# Side-chain replacements in a minibinder against a Kibdelosporangium phytohabitans carrier domain-containing protein

The starting design is an 82-residue minibinder that rests its first and third helices on a largely helical surface of its target, a carrier domain-containing protein from Kibdelosporangium phytohabitans.

Target sequence: MTETLDKRVVTETVAATARMICAEQPDVPEPNSVADLDSFSMVQIILELENIYHVRLLESLEEFDGAEFSELADIIVESAARNQNMG

Starting binder sequence: SRLEEALEEATAALRERIEYYEEHATSEEDEELIEEAYRYLDQLEEILEKIESASSGERKPYIEEFAEVLRELFKIMAKLMQ

A model of the two together, with the target as the first chain:
Amino acid sequence: MTETLDKRVVTETVAATARMICAEQPDVPEPNSVADLDSFSMVQIILELENIYHVRLLESLEEFDGAEFSELADIIVESAARNQNMG
Amino acid sequence: SRLEEALEEATAALRERIEYYEEHATSEEDEELIEEAYRYLDQLEEILEKIESASSGERKPYIEEFAEVLRELFKIMAKLMQ
């Protein structure tokens, strides 16, 4: 039942999720990249994306040093593909 | 690391938000939610100490435990924000 993920669609979802979570907070500007996020917003966004895609992402921050939403999307696509291959 | 800093800062931000709701609570339902929020927050702080002190090969289960507790705390915070 695992869907094949399109990086373009995942990138759009990452960006939309980031905007939604930042919009809920006073004085937090609309983000254009992962680099624009404070740590609180980043963790919230990561956990919401885990819900949407049924992947584990939070520990990926240990090795993630990118700045773009598309780079985070790469991790999601790779993680989902890995889950599909495992089973 | 980026992960440890993010988790530490998120936990501190949650404590400040819970303290705000505690200061402004007006109902018994909110007071019960706040007590539950503090219990989860205490768990987060304990898990964070384990993450910070664990060897790199031992952190993954603590990170998973942190994420599980944090999800429950976010549910409580969403109820308080309504």
């Amino acid at each position: 039942m695992t869907e094949t993920l399109d990086k373009r669609v995942v990138t759009e979802t990452v960006a939309a999720t980031a905007r939604m979570i930042c919009a809920e907070q006073p004085d937090v500007p609309e983000p254009n990249s992962v680099a624009d996020l404070d740590s609180f917003s980043m963790v919230q966004i990561i956990l919401e994306l885990e819900n949407i895609y049924h992947v584990r992402l939070l520990e990926s921050l240990e090795e993630f040093d990118g700045a773009e939403f598309s780079e985070l999307a790469d991790i999601i696509v790779e993680s989902a593909a890995r889950n599909q291959n495992m089973g | 690391s980026r992960l440890e800093e993010a988790l530490e800062e998120a936990t501190a931000a949650l404590r400040e938000r819970i303290e705000y709701y505690e200061e402004h609570a007006t109902s018994e339902e909110d007071e019960e939610l706040i007590e539950e929020a503090y219990r989860y927050l205490d768990q987060l702080e304990e898990i964070l100490e384990k993450i910070e002190s664990a060897s790199s090969g031992e952190r993954k289960p603590y990170i998973e435990e942190f994420a599980e507790v944090l999800r429950e705390l976010f549910k409580i915070m969403a109820k308080l924000m309504q």

All structures and binding outcomes described here are computed, and none is measured.

On binder helix 1, A10, A13, L14 and R17 gather around target F40, while L3 and L7 meet target L58. On helix 3, I63 also meets target L58, and L70 and F74 lie against target L47. Binder R59, E64 and R71 form salt bridges with target E62, R56 and E50, respectively. Each candidate is made from and compared with the working design, the best one so far.

(1) L3Y+E9D+L70Q is predicted to bind worse than the starting design. Beforehand, binder L3 sits against target L58, L61 and E62, E9 hydrogen-bonds to target S39, and L70 contacts target L47. The candidate cannot be placed reliably, so its contacts are unknown. A bulky tyrosine or a polar glutamine may suit these leucine-rich surfaces poorly, but no single replacement can be blamed.

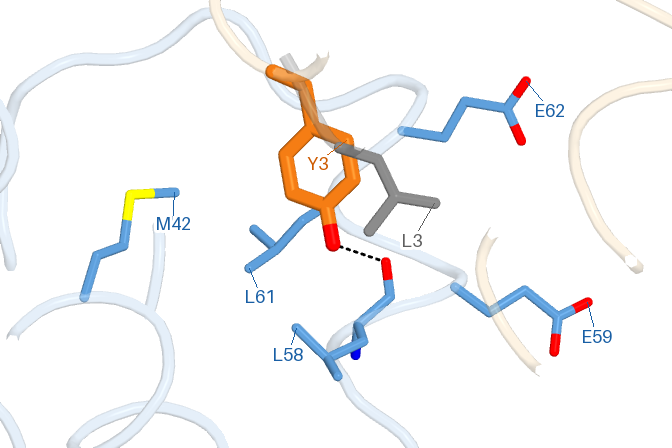
Binder L3Y beside target M42, L58, E59, L61 and E62, with the old side chain in gray, the new one in orange and target residues in blue. Here and below, any dashes link polar atoms that lie close in one sampled model; the text follows the consensus of the predictions, so the two can differ.

(2) L3M ranks about level with the working design and is not kept. Methionine retains the helix 1 contacts with target L61 and E62 but gives up L58. A flexible nonpolar chain seems an adequate substitute for leucine here.

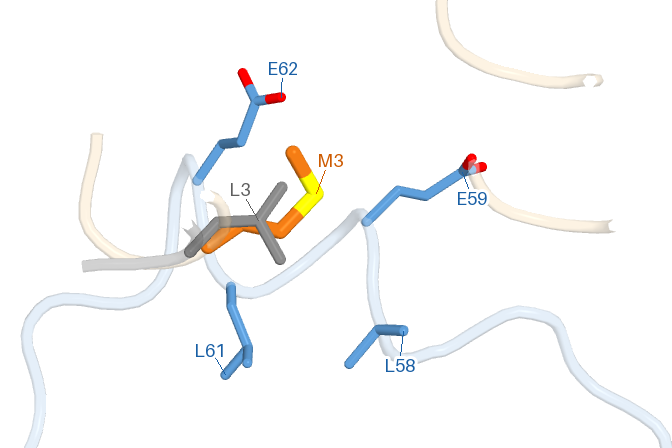
Binder L3M with target L58, E59, L61 and E62.

(3) R59E is predicted to be harmless, though it brings no gain. Reversing this helix 3 charge turns a salt bridge with target E62 into a close approach of two acidic groups. That would ordinarily be unfavorable, so the bridge probably contributes little. Arginine stays.

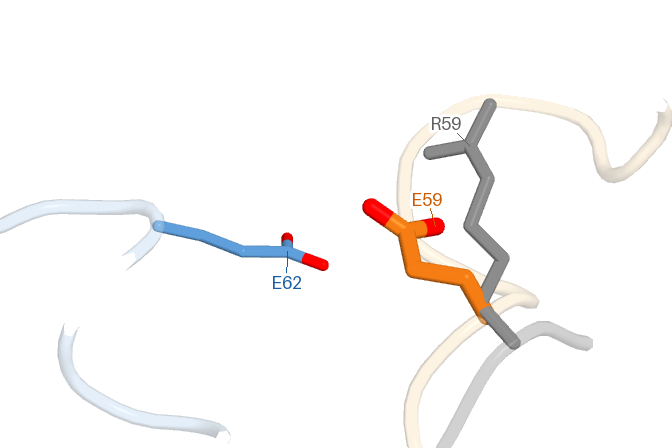
Binder R59E with target E62.

(4) With E5N, predicted binding is essentially unchanged. Both side chains only graze target S39 from helix 1, as befits a peripheral position. Elsewhere, the salt bridge from binder E64 to target R56 disappears without evident cost. The replacement is not adopted.

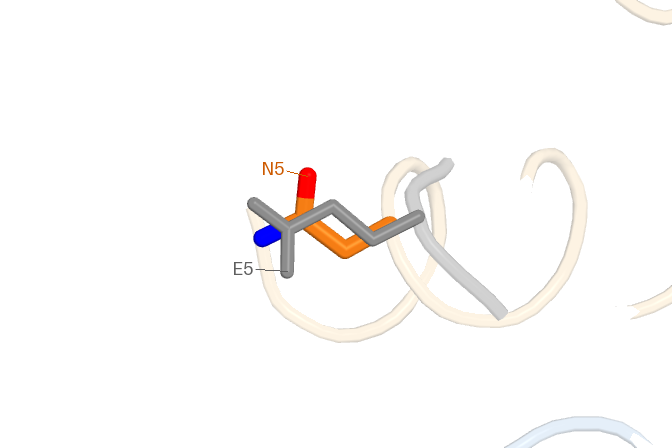
Binder E5N, with no target residue near enough to be drawn.

(5) The L70E candidate is expected to be a weaker binder and is set aside. The helix 3 leucine lies against target L47, whereas the glutamate variant has no dependable pose. The likely cause is the cost of stripping water from a charged group to press it against a hydrocarbon surface. Glutamine may pay a similar price in candidate 1.

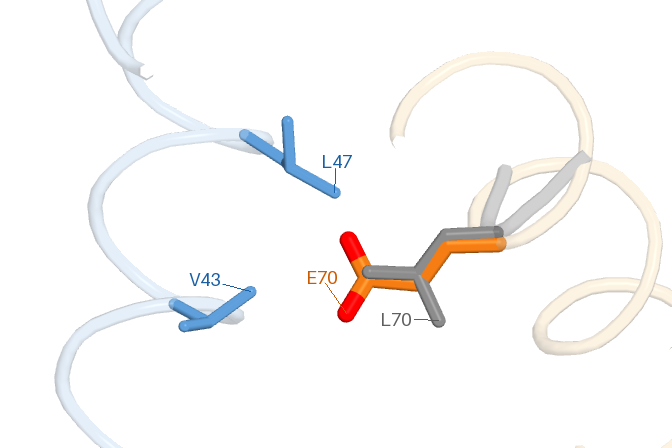
Binder L70E, laid onto the working design's pose, with target V43 and L47.

(6) E9I makes no appreciable difference to the ranking, and glutamate stays. Isoleucine still leans on target S39 from helix 1, but its side chain cannot hydrogen-bond. That bond appears dispensable, or else the nonpolar contact makes up for it.

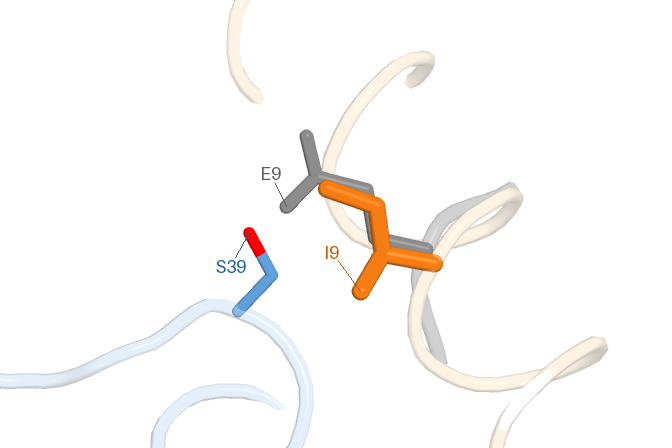
Binder E9I with target S39.

(7) R2L+I63H+R71S is less likely to bind, by the model, and is dropped. In the working design, R2 on helix 1 hydrogen-bonds to the backbone of target F64 and G66. On helix 3, I63 contacts target L58 and E59, and R71 engages target E50 and N51. The candidate's position on the target is uncertain. A polar histidine beside target L58 could be responsible, as could losing both arginines at once.

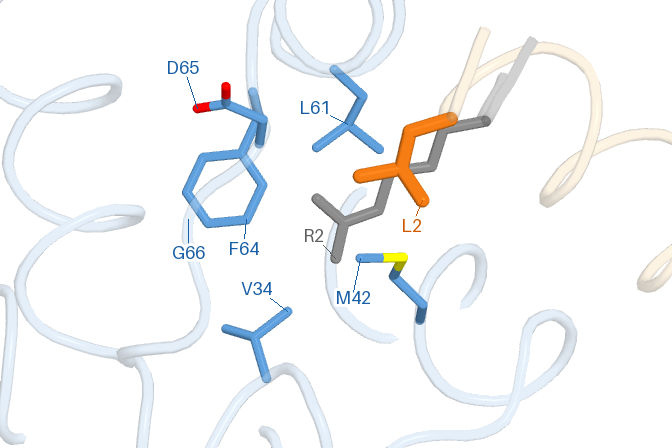
Binder R2L with target V34, M42, L61, F64, D65 and G66.

(8) A67W is predicted to be harmful, so alanine is retained. This small helix 3 residue just brushes target L47 and L58, and with tryptophan the model finds no convincing arrangement. The large ring probably lacks room between the two proteins. A light contact need not mean there is a cavity to fill.

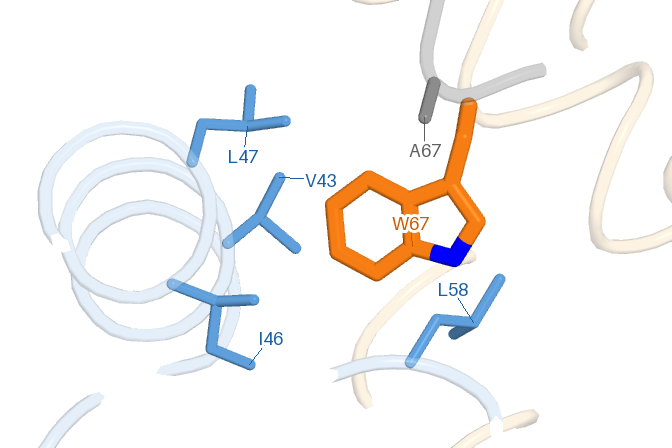
Binder A67W with target V43, I46, L47 and L58.

(9) A10L+R71Y+F74Y ranks lower and is not carried forward. Originally, binder A10 fits against target F40 and V43, R71 makes polar contacts with target E50 and N51, and F74 covers target Q44 and L47. No trustworthy pose shows the new contacts. Crowding at position 10 or a buried hydroxyl at 74 is plausible, but the three effects cannot be separated.

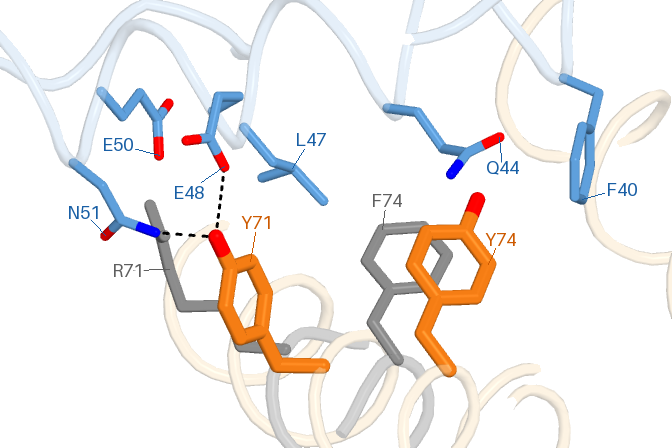
Binder R71Y+F74Y with target F40, Q44, L47, E48, E50 and N51.

(10) R2N is predicted to bind about as well as the working design, which stays as it is. Asparagine makes no lasting target contact, losing arginine's packing on target F64 and its hydrogen bonds to the F64 and G66 backbone. These interactions at the tip of helix 1 apparently add little.

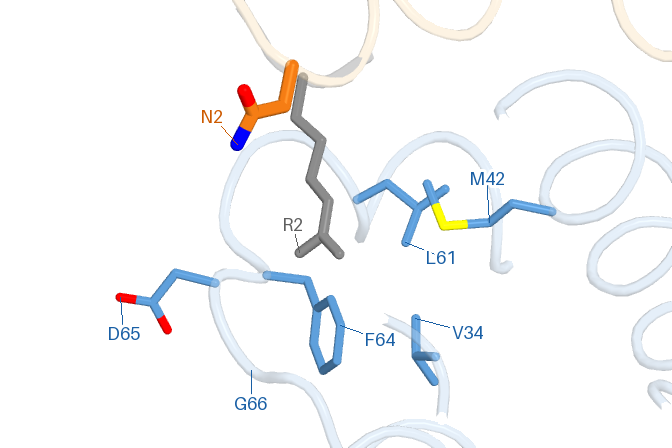
Binder R2N near target M42, L61, F64, D65 and G66.

(11) R71H leaves the ranking much the same and is not kept. The salt bridge to target E50 and hydrogen bond to N51 give way to glancing contacts with L47 and N51. Binder R2 also stops packing against target F64. Losing the polar contacts of R71 therefore seems insufficient by itself to explain candidates 7 and 9.

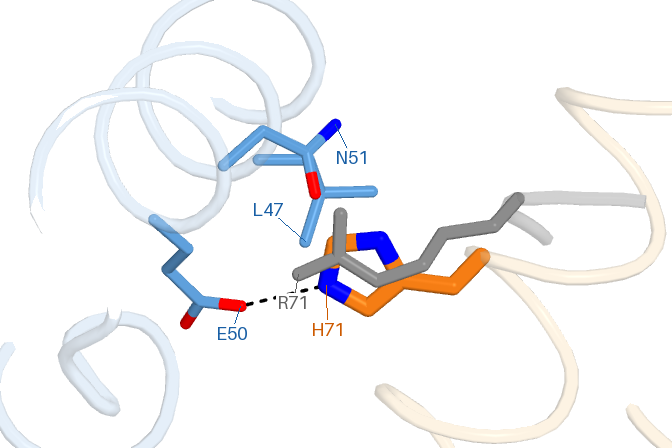
Binder R71H with target L47, E50 and N51.

(12) L70M is predicted to bind better and becomes the working design. Methionine contacts target L47 just as leucine does, so the contacts alone do not explain the gain. Its unbranched, flexible chain may settle more closely on this nonpolar surface. Taken with L70E, the result suggests that position 70 needs hydrophobic character and is also sensitive to shape.

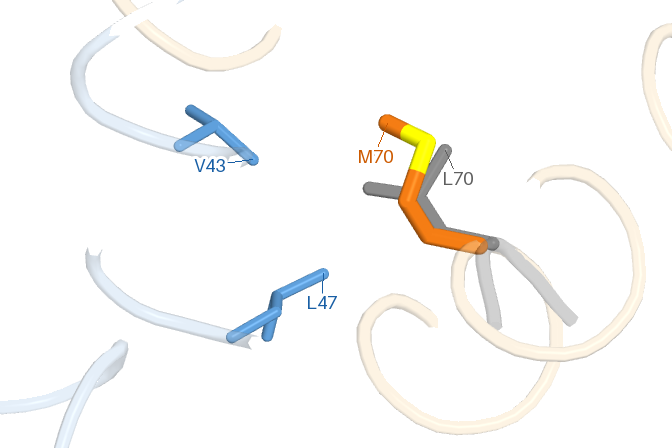
Binder L70M with target V43 and L47.

(13) R59V ranks below the working design, which now carries M70, and is discarded. Here arginine only skims target E62, and valine has no persistent partner. Binder S1 gains a hydrogen bond to target E62 and binder L3 gains contact with target L58, while binder I63 loses contact with E62. These shifts give no clear explanation. Since glutamate is tolerated in candidate 3, valine's low helix propensity is a likelier cause than the lost positive charge.

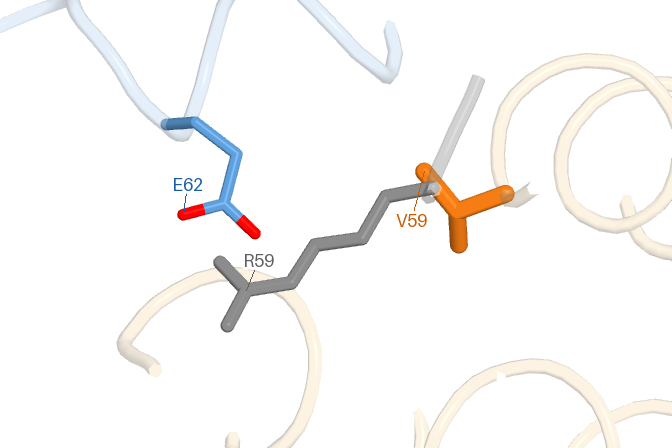
Binder R59V with target E62.

(14) E64W is expected to give a stronger binder and joins L70M in the working design. The helix 3 glutamate forms a salt bridge with target R56 but also lies near the like charge of target E59. Tryptophan packs against both and hydrogen-bonds to E59, although binder I63 loses contact with target E62. Relief of repulsion and a broader contact surface plausibly outweigh the lost bridge.

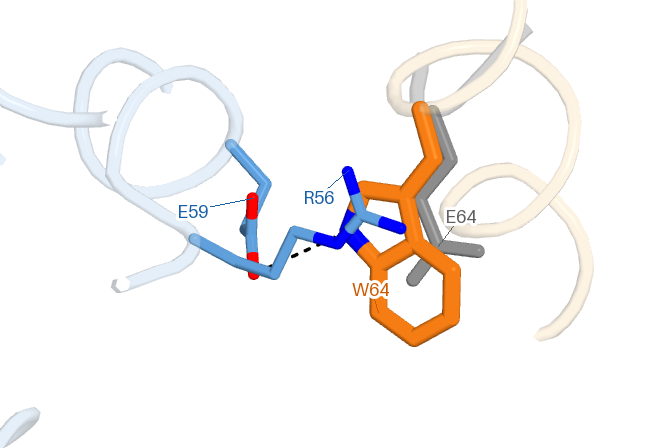
Binder E64W with target R56 and E59.

(15) A6L+A13E+L14F ranks higher, and all three helix 1 replacements are carried forward. Where A6 scarcely reaches target S39, V43 and L61, leucine packs against S39, M42 and V43. Binder E13 and F14 contact target F40, as their predecessors do, and binder M77 now joins them. Binder E9 loses its packing on target S39. Better filling at position 6 and aromatic contact at 14 may both help, but neither is tested alone.

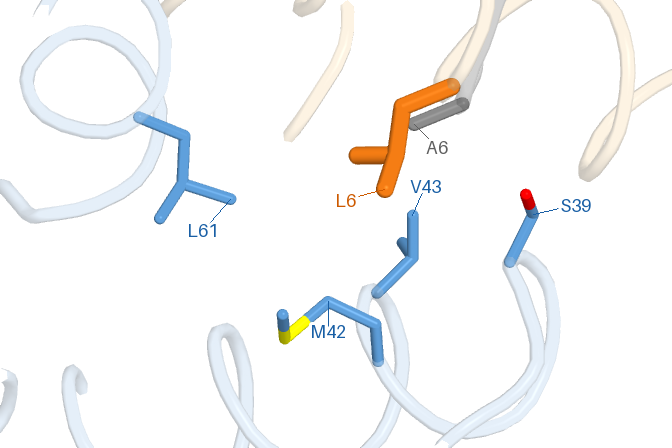
Binder A6L with target S39, M42, V43 and L61.

(16) L6I+E9Q+R71A is predicted to bind neither better nor worse and is not adopted. Isoleucine keeps target S39 but trades M42 and V43 for L61, while glutamine preserves the hydrogen bond to S39. Alanine merely brushes target L47, giving up arginine's packing there and its bonds to target E50, N51 and the L47 backbone. It also removes a positive charge near target R56, so gains and losses may cancel.

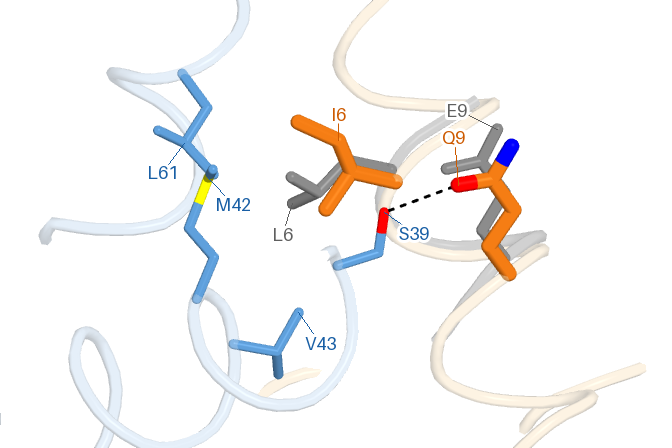
Binder L6I+E9Q with target S39, M42, V43 and L61.

The best design overall is candidate 15, which carries A6L+A13E+L14F+E64W+L70M. It ranks far higher than the starting design, and its interface is predicted with confidence.

Final binder sequence: SRLEELLEEATAEFRERIEYYEEHATSEEDEELIEEAYRYLDQLEEILEKIESASSGERKPYIWEFAEVMRELFKIMAKLMQ

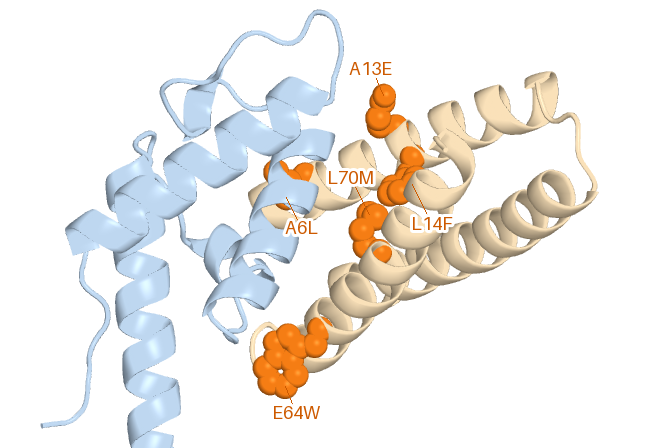
The whole final complex, with the target in pale blue, the binder in pale orange and side chains that differ from the start as orange spheres.

For this target, the predictions favor close nonpolar packing over F40, M42, V43, L47 and L58. Binder helix 1 supplies a medium aliphatic chain at position 6, leucine or methionine at 3, and L7 and A10. Binder E13, F14, R17, F74 and M77 surround target F40, although the benefit of L6, E13 and F14 is seen only as a group. On helix 3, alongside I63 on target L58, the clearest preferences are methionine at 70, against target V43 and L47, and tryptophan at 64, across target R56 and E59.

The polar contacts of binder positions 2, 9, 59 and 71 can each be lost at little predicted cost. The predictions disfavor a negative charge at 70, a bulky ring at 67 and valine at 59. More tentatively, they favor keeping A10, I63 and F74, which are replaced only in combinations that rank lower.